# A minibinder at the strand edge of nitrogen regulatory protein P-II

The target, a nitrogen regulatory protein P-II from Bacillota, has this sequence: MNIRAYIIWTHSKEWRAIKLLVLILKKVQRMDDIIKQLAEAGVKGGTILDGTGMAKSLVNMEELPIFDMLKALLADEEKEACKVMLFVLKQDQVQDAKTAIKEVIGDLTAPNTGIMFTVPIDDIEGLRG

The starting binder has 63 residues: SEEERIARIKEEIMALLKDLGFNARIIVRHLMKGIKSEKQARKFKEFLAELLKDGRLRSFNFQ

Backbone model:
């Protein structure tokens, strides 16, 4: 195995990795536009939670990493409307999905827009199930 | 044993989700890997059940 083939193999393995893209959306009126733009970018579906008031419900869910993160991120905006949108994506889809979201709501640095991040998912079963 | 009780609760959680899309089932299966006790498993099940009852958790699939 030569060095160039090894580099290509490691990059290919990274692009097969599955990520959870999390969007905490404050501009809840833009949710349907985001869904449409993601569909055009090839995203196959997703999961939506009503995030309004959820931080209080998450207090008792300690030791589950994604919920610890959501609790911290939602704590200061508990009474404002928000949606938690969750997408299971291949690594090579992540950037296109982020671009599609930003087409609708712009750069997330603006106040009252939202927060977006990824979490790795390993050991995937039943992908088309 | 506690391990057997945790496994049973995990099966019950997946049964709650049978009508949701594969996206939600994959996410929840991943999150359940973090469950280390029967107490955590029951609390997670109760959390998901309440979200479903209140219409606060849904999935969608594009055609």
């Amino acid at each position: 195995m030569n060095i160039r083939a090894y580099i290509i193999w490691t990059h290919s393995k990274e692009w097969r990795a599955i990520k959870l893209l999390v969007l905490i959306l404050k501009k809840v009126q833009r949710m349907d536009d985001i869904i449409k733009q993601l569909a055009e970018a090839g995203v196959k579906g997703g999961t939506i939670l009503d995030g309004t008031g959820m931080a209080k419900s998450l207090v008792n869910m300690e030791e589950l990493p994604i919920f610890d993160m959501l609790k911290a991120l939602l704590a200061d905006e508990e009474k404002e409307a928000c949606k938690v949108m969750l997408f299971v994506l291949k690594q090579d889809q992540v950037q296109d999905a982020k671009t599609a979201i930003k087409e609708v709501i712009g750069d997330l640095t603006a106040p009252n827009t939202g927060i977006m991040f990824t979490v790795p998912i390993d050991d995937i079963e039943g992908l088309r199930g | 044993s506690e391990e057997e009780r945790i496994a049973r609760i995990k099966e019950e959680i997946m049964a709650l989700l049978k009508d949701l899309g594969f996206n939600a089932r994959i996410i929840v299966r991943h999150l359940m890997k973090g469950i280390k006790s029967e107490k955590q498993a029951r609390k997670f099940k109760e959390f998901l059940a309440e979200l479903l009852k209140d219409g606060r958790l849904r999935s969608f699939n594009f055609q």

The site centers on a target strand running through T47 to D50, which the binder's short strand lies alongside. The binder's second helix meets target L20, L86 and V88, and its third faces target M54, M61 and F67. All structures and changes in binding here are computed, and none is confirmed by measurement. Each mutant is compared with the working design, the best one so far.

## The second helix and the strand

Binder L31 rests against target I66 and F67, while binder I35 grazes target L64. Are L31V and I35N together predicted to help or hurt?

Neither, so the working design stays. V31 reaches the same two residues and N35 still grazes target L64. A smaller hydrophobic side chain seems adequate at 31.

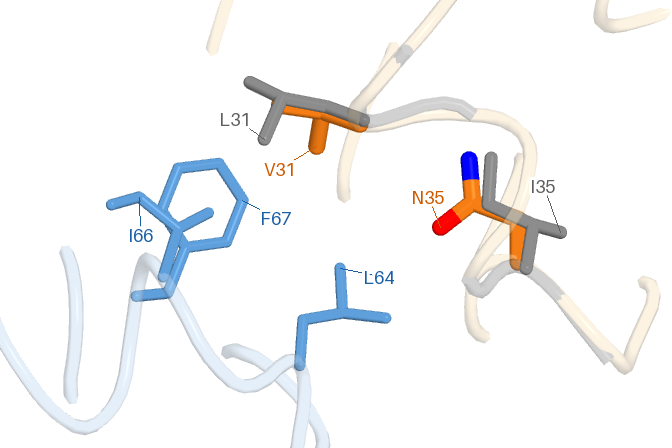
L31V and I35N near target L64, I66 and F67, with old side chains gray, new ones orange and target residues blue. Only one of the repeated predictions is pictured each time, with dashes for its possible hydrogen bonds; only those that persist from model to model count as bonds in the text.

Binder R56 pairs backbones with target D50, forms a salt bridge with it, and hydrogen-bonds to the backbone of target D50 and T52. Can the R56L mutant out-bind the working design in the model?

No, it falls short and is dropped. The model cannot place it reliably, so its contacts are unknown. Leucine has neither the charge nor the side-chain donors that arginine uses, which is a likely cause.

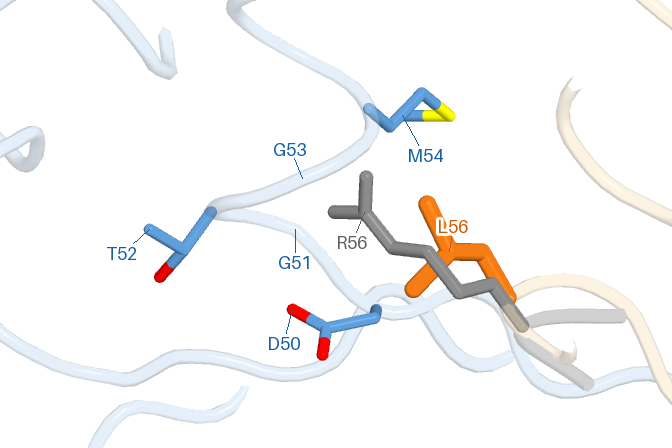
R56L beside target D50, T52 and M54.

Binder S59 only brushes target G46 and T47. How does S59D change predicted binding?

It boosts it greatly, and this mutant becomes the working design. D59 hydrogen-bonds to target T47. Binder N23 trades a bond to the backbone of target G45 for bonds to the backbones of L86 and V88, and binder L51 meets target M54. The gain may come from this resettling as much as from the aspartate's own bond.

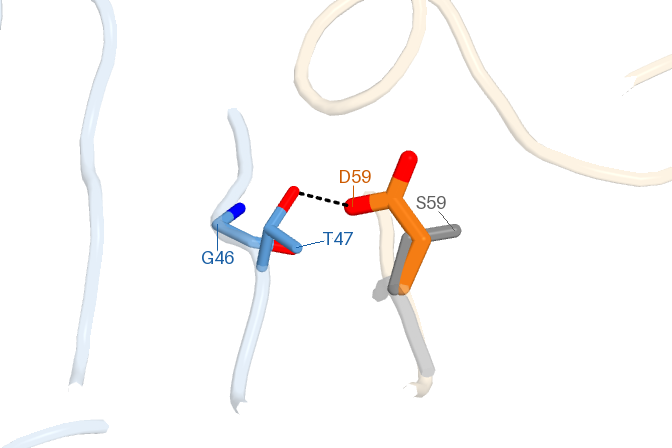
S59D beside target G46 and T47.

Binder R56 still holds target D50 and T52. How does R56A compare with the working design?

It is predicted to underperform and is set aside. A56 keeps the backbone pairing with target D50 but loses the salt bridge and the other contacts. With leucine also faring worse, the arginine side chain itself appears to matter.

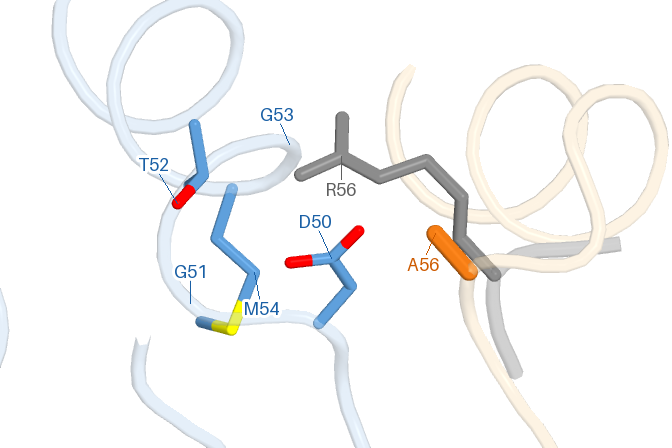
R56A beside target D50, T52 and M54.

## The rim and the binder's tail

Binder R29 leans on target E125, and binder N61 skims target K44 and G45. Is the mutant with R29A and N61G a predicted downgrade?

Yes, and it is not kept. A29 only grazes target I124 and E125, while G61 skims the same residues as before. Binder F22 and L51 lose contacts, and binder K33 shifts its salt bridge from target D123 to D122. Removing charge near E125 or loosening the tail with glycine could each be responsible.

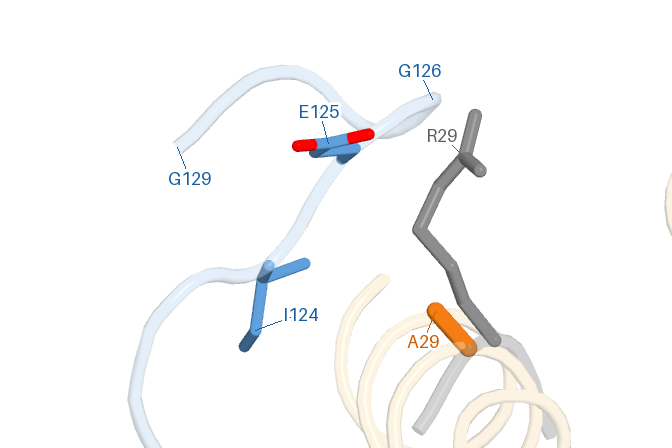
R29A near target I124 and E125.

Binder I26 touches target V88 and I121, and binder K43 lies against target N60. Do I26T and K43S help or hurt in the model?

Neither, and the working design stands. T26 keeps target V88 but loses I121, and S43 just brushes target N60 and M61. The lost contacts seem to contribute little.

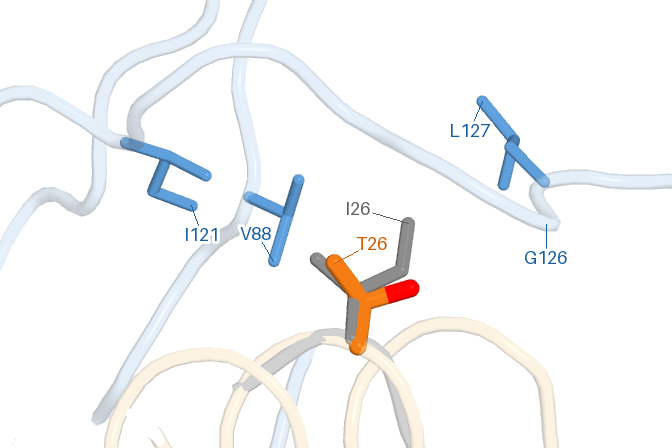
I26T near target V88, I121 and L127.

Binder F60 sits against target I35, G46 and I48. Binder F62 covers target I35, A39 and V43 to G45, pairing backbones with K44. Can a mutant with F60I and F62N out-bind the working design?

Yes, by prediction it can, and both mutations carry forward. I60 keeps the old contacts, including a backbone pairing with target G46, and adds G45, T47 and F87. N62 touches only target I35, hydrogen-bonding to its backbone. Branched isoleucine may fit the strand edge better, though the two mutations cannot be separated. Binder D59 loses its bond to target T47, so that bond seems dispensable here.

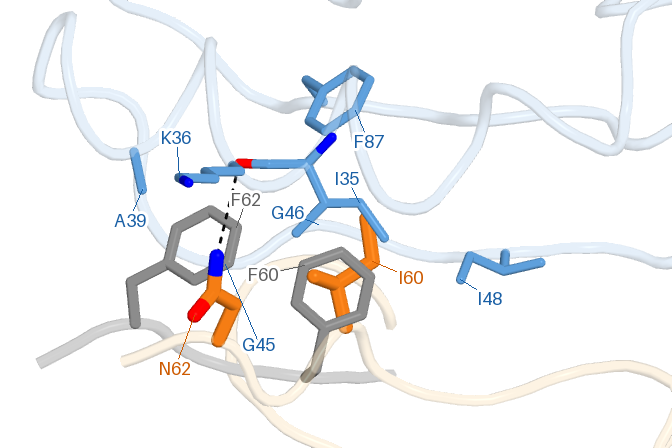
F60I and F62N near target I35, G46, I48 and F87.

## Around target D50 and T47

Binder F44 contacts target F67, and binder R56 keeps its salt bridge to target D50. What do F44L and R56L do to predicted binding?

They erode it severely and are discarded. L44 touches target M61 and F67. L56 keeps the backbone pairing and lies against target D50 and G53, but the salt bridge and the bond to T52 are gone. This fits both earlier replacements of R56, although losing the ring at 44 may add to the cost.

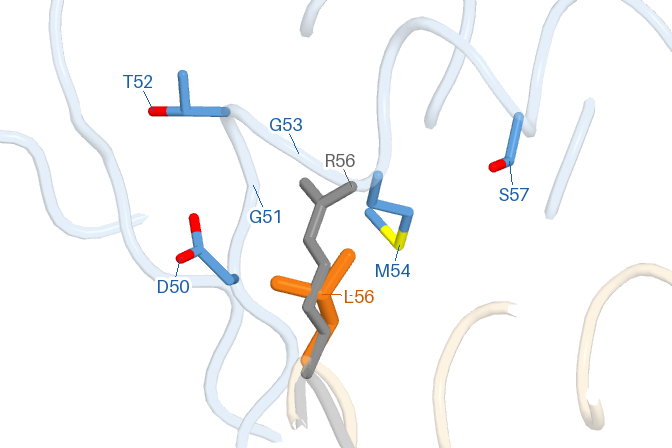
R56L near target D50, G53 and S57.

Binder F22 has no lasting target contact. Binder N23 nestles against target G46 and V88, hydrogen-bonding to T47 and to the backbones of L86 and V88. How do F22Y and N23A fare against the working design?

The mutant is predicted to underperform by a wide margin and is dropped. No trustworthy bound structure emerges. N23A is the likelier cause, since alanine cannot replace an amide that links two target strands, but it is not tested alone.

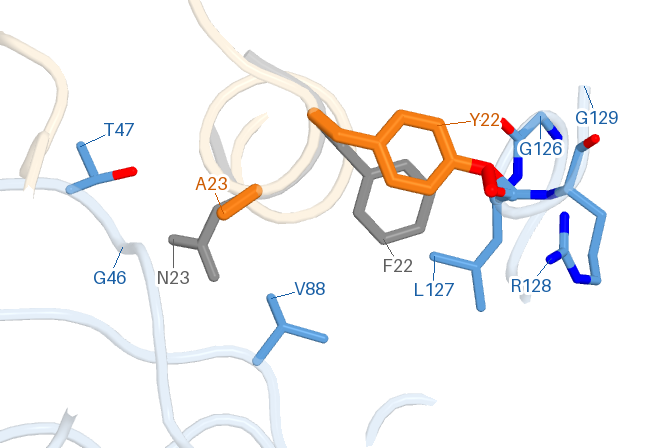
N23A and F22Y near target T47, V88 and L127.

Binder L51 touches target L49, and binder N62 bonds to the backbone of target I35. Should L51Q with N62E be considered a downgrade?

Yes, a predicted downgrade, so neither is kept. Q51 leaves target L49 and bonds to the backbone of D50, while E62 finds no stable partner. Binder K36 gains a salt bridge to target E63, but binder N23 loses its bonds to target T47 and L86. That disturbance and the lost hydrophobic contact at 51 are both plausible causes.

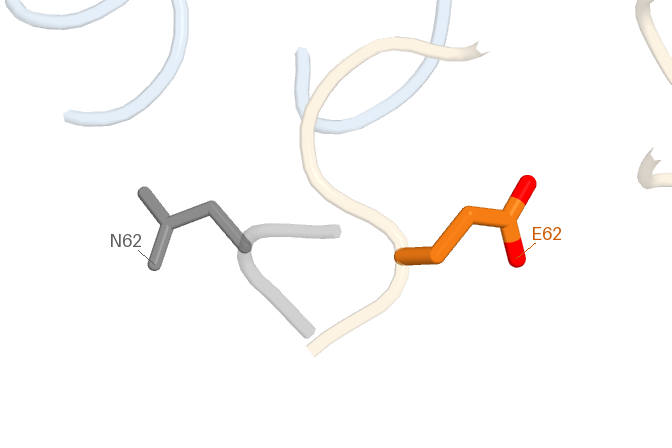
N62E, with the old binder laid onto the new pose and no target residue close enough to be drawn.

## The tail and the helical faces

Binder Q63 rests against target K44. Is Q63H expected to help or hurt?

Neither, and glutamine stays. H63 only grazes target K44, while binder I26 picks up target L127. The binder's terminal residue probably contributes little.

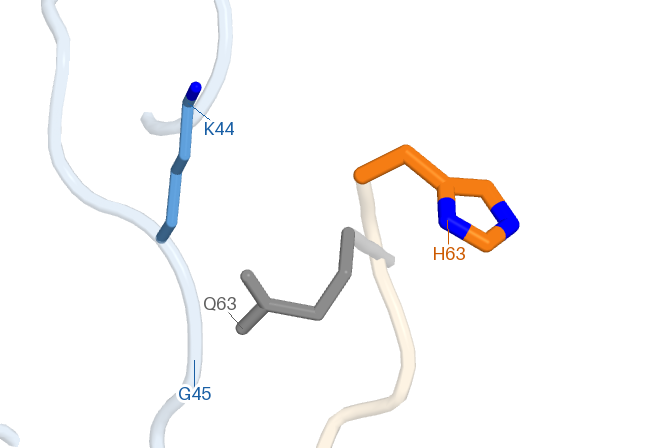
Q63H beside target K44 and G45.

Binder G34 skims target L64, and binder I60 touches target I35, G45 to I48, and F87. Can G34A with I60V out-bind the working design in the model?

No, it ties, and nothing carries forward. A34 brushes target L64 and P65. V60 loses target T47 and F87 but keeps the rest, including the backbone pairing. A small branched side chain seems sufficient at 60, making the F87 contact optional.

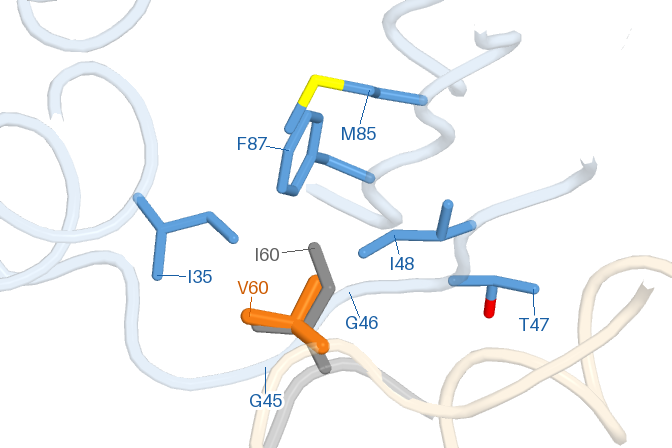
I60V near target I35, I48 and F87.

Binder G34 still only skims target L64, and binder L51 touches target L49. How do G34F and L51Y change predicted binding?

They boost it, giving a new working design. F34 lies against target P65. Y51 spans target L49, D50 and M54 and hydrogen-bonds to the backbone of D50. Q51 also bonded to that backbone in a mutant that fared worse, so broad nonpolar contact looks the likelier benefit. Aromatic rings also stack well on proline, and neither mutation can be credited alone.

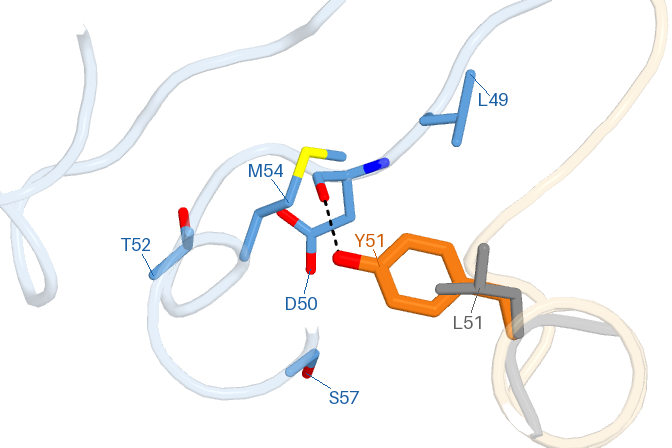
L51Y near target L49, D50 and M54.

Binder F22 grazes target R128, and binder R29 now has no lasting target contact. How do F22Y and R29K compare with the working design?

They are predicted to match it and are not adopted. Y22 has no stable partner, and K29 brushes target E125. Both changes are conservative and peripheral. Tolerance of Y22 here strengthens the suspicion that N23A causes the large loss seen when it accompanies F22Y.

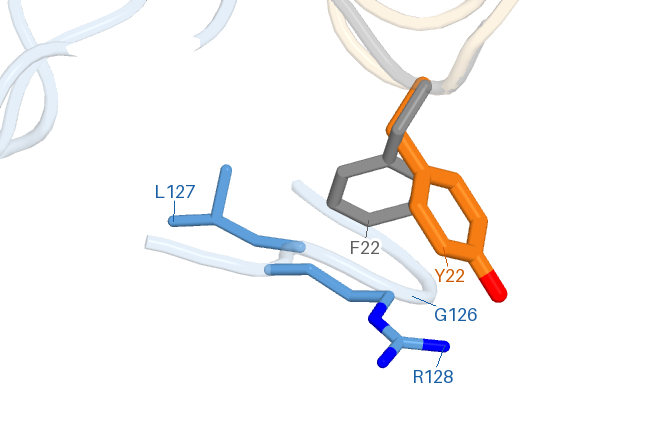
F22Y near target L127 and R128.

Binder A24 hydrogen-bonds through its backbone to target T47. Is A24Q a predicted downgrade?

Yes, a large one, and alanine stays. Q24 presses against target T47, but the backbone bond disappears. Binder Y51 also loses close contact with target D50, and binder K43 with target N60. The longer side chain probably crowds a spot where the helix must approach the strand closely.

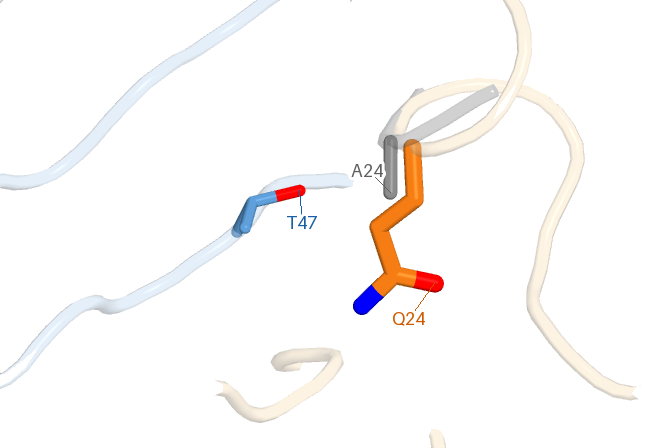
A24Q beside target T47.

Binder Q40 bonds to the backbone of target E62, and binder N62 now lacks a stable partner. Do Q40S and N62Y help or hurt predicted binding?

Neither, so the working design is unchanged. S40 bonds to target E63. Y62 covers target I35, A39 and V43 to G45, and forms backbone bonds with I35 and K44, much like the original phenylalanine. Meanwhile binder I60 loses target F87, and binder F47 loses target L49. These losses may offset the gain, but the contacts do not settle it.

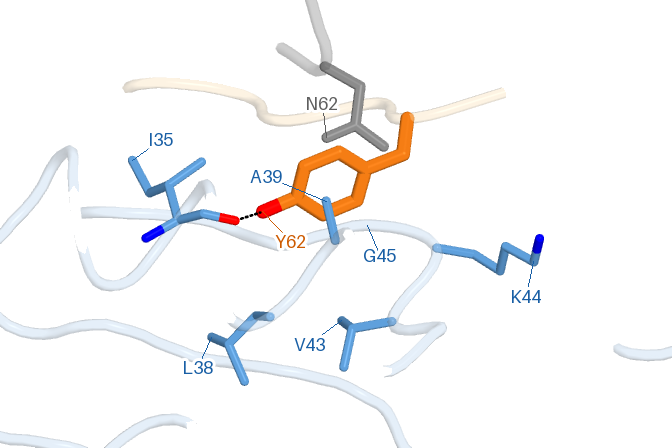
N62Y near target I35, A39, V43 and K44.

## The whole interface

The best design carries G34F, L51Y, S59D, F60I and F62N. It is predicted to bind far better than the start, with a confidently modelled interface, and its sequence is: SEEERIARIKEEIMALLKDLGFNARIIVRHLMKFIKSEKQARKFKEFLAEYLKDGRLRDINNQ

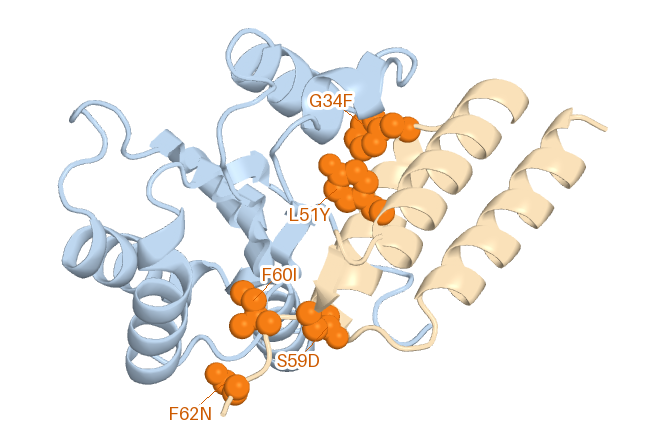
The final complex, with the target pale blue, the binder pale orange and side chains that differ from the start as orange spheres.

The predictions favor a binder that pairs its backbone at positions 56, 58 and 60 with target D50, I48 and G46. They favor arginine at 56 for the salt bridge to target D50, asparagine at 23 to link target T47 with L86 and V88, and a small residue at 24. Aspartate at 59 gives a large predicted gain, although its own hydrogen bond does not persist.

Around this polar core, the models favor hydrophobic cover: a branched side chain at 60 against target I35 and I48, and aromatics at 34 and 51, tested only together, against target P65, L49 and M54. Binder I27 against target L20, L86 and V88, and F47 against target L58, M61 and F67, stay in the interface but are never varied. Binder positions 22, 26, 31, 35, 40, 43 and 63 appear to tolerate the changes tried, and extra contact at 62 brings no evident gain.

The predictions argue against replacing R56 with a nonpolar residue, enlarging A24 or, less directly, removing the amide of N23. They also disfavor the pairs R29A with N61G and L51Q with N62E.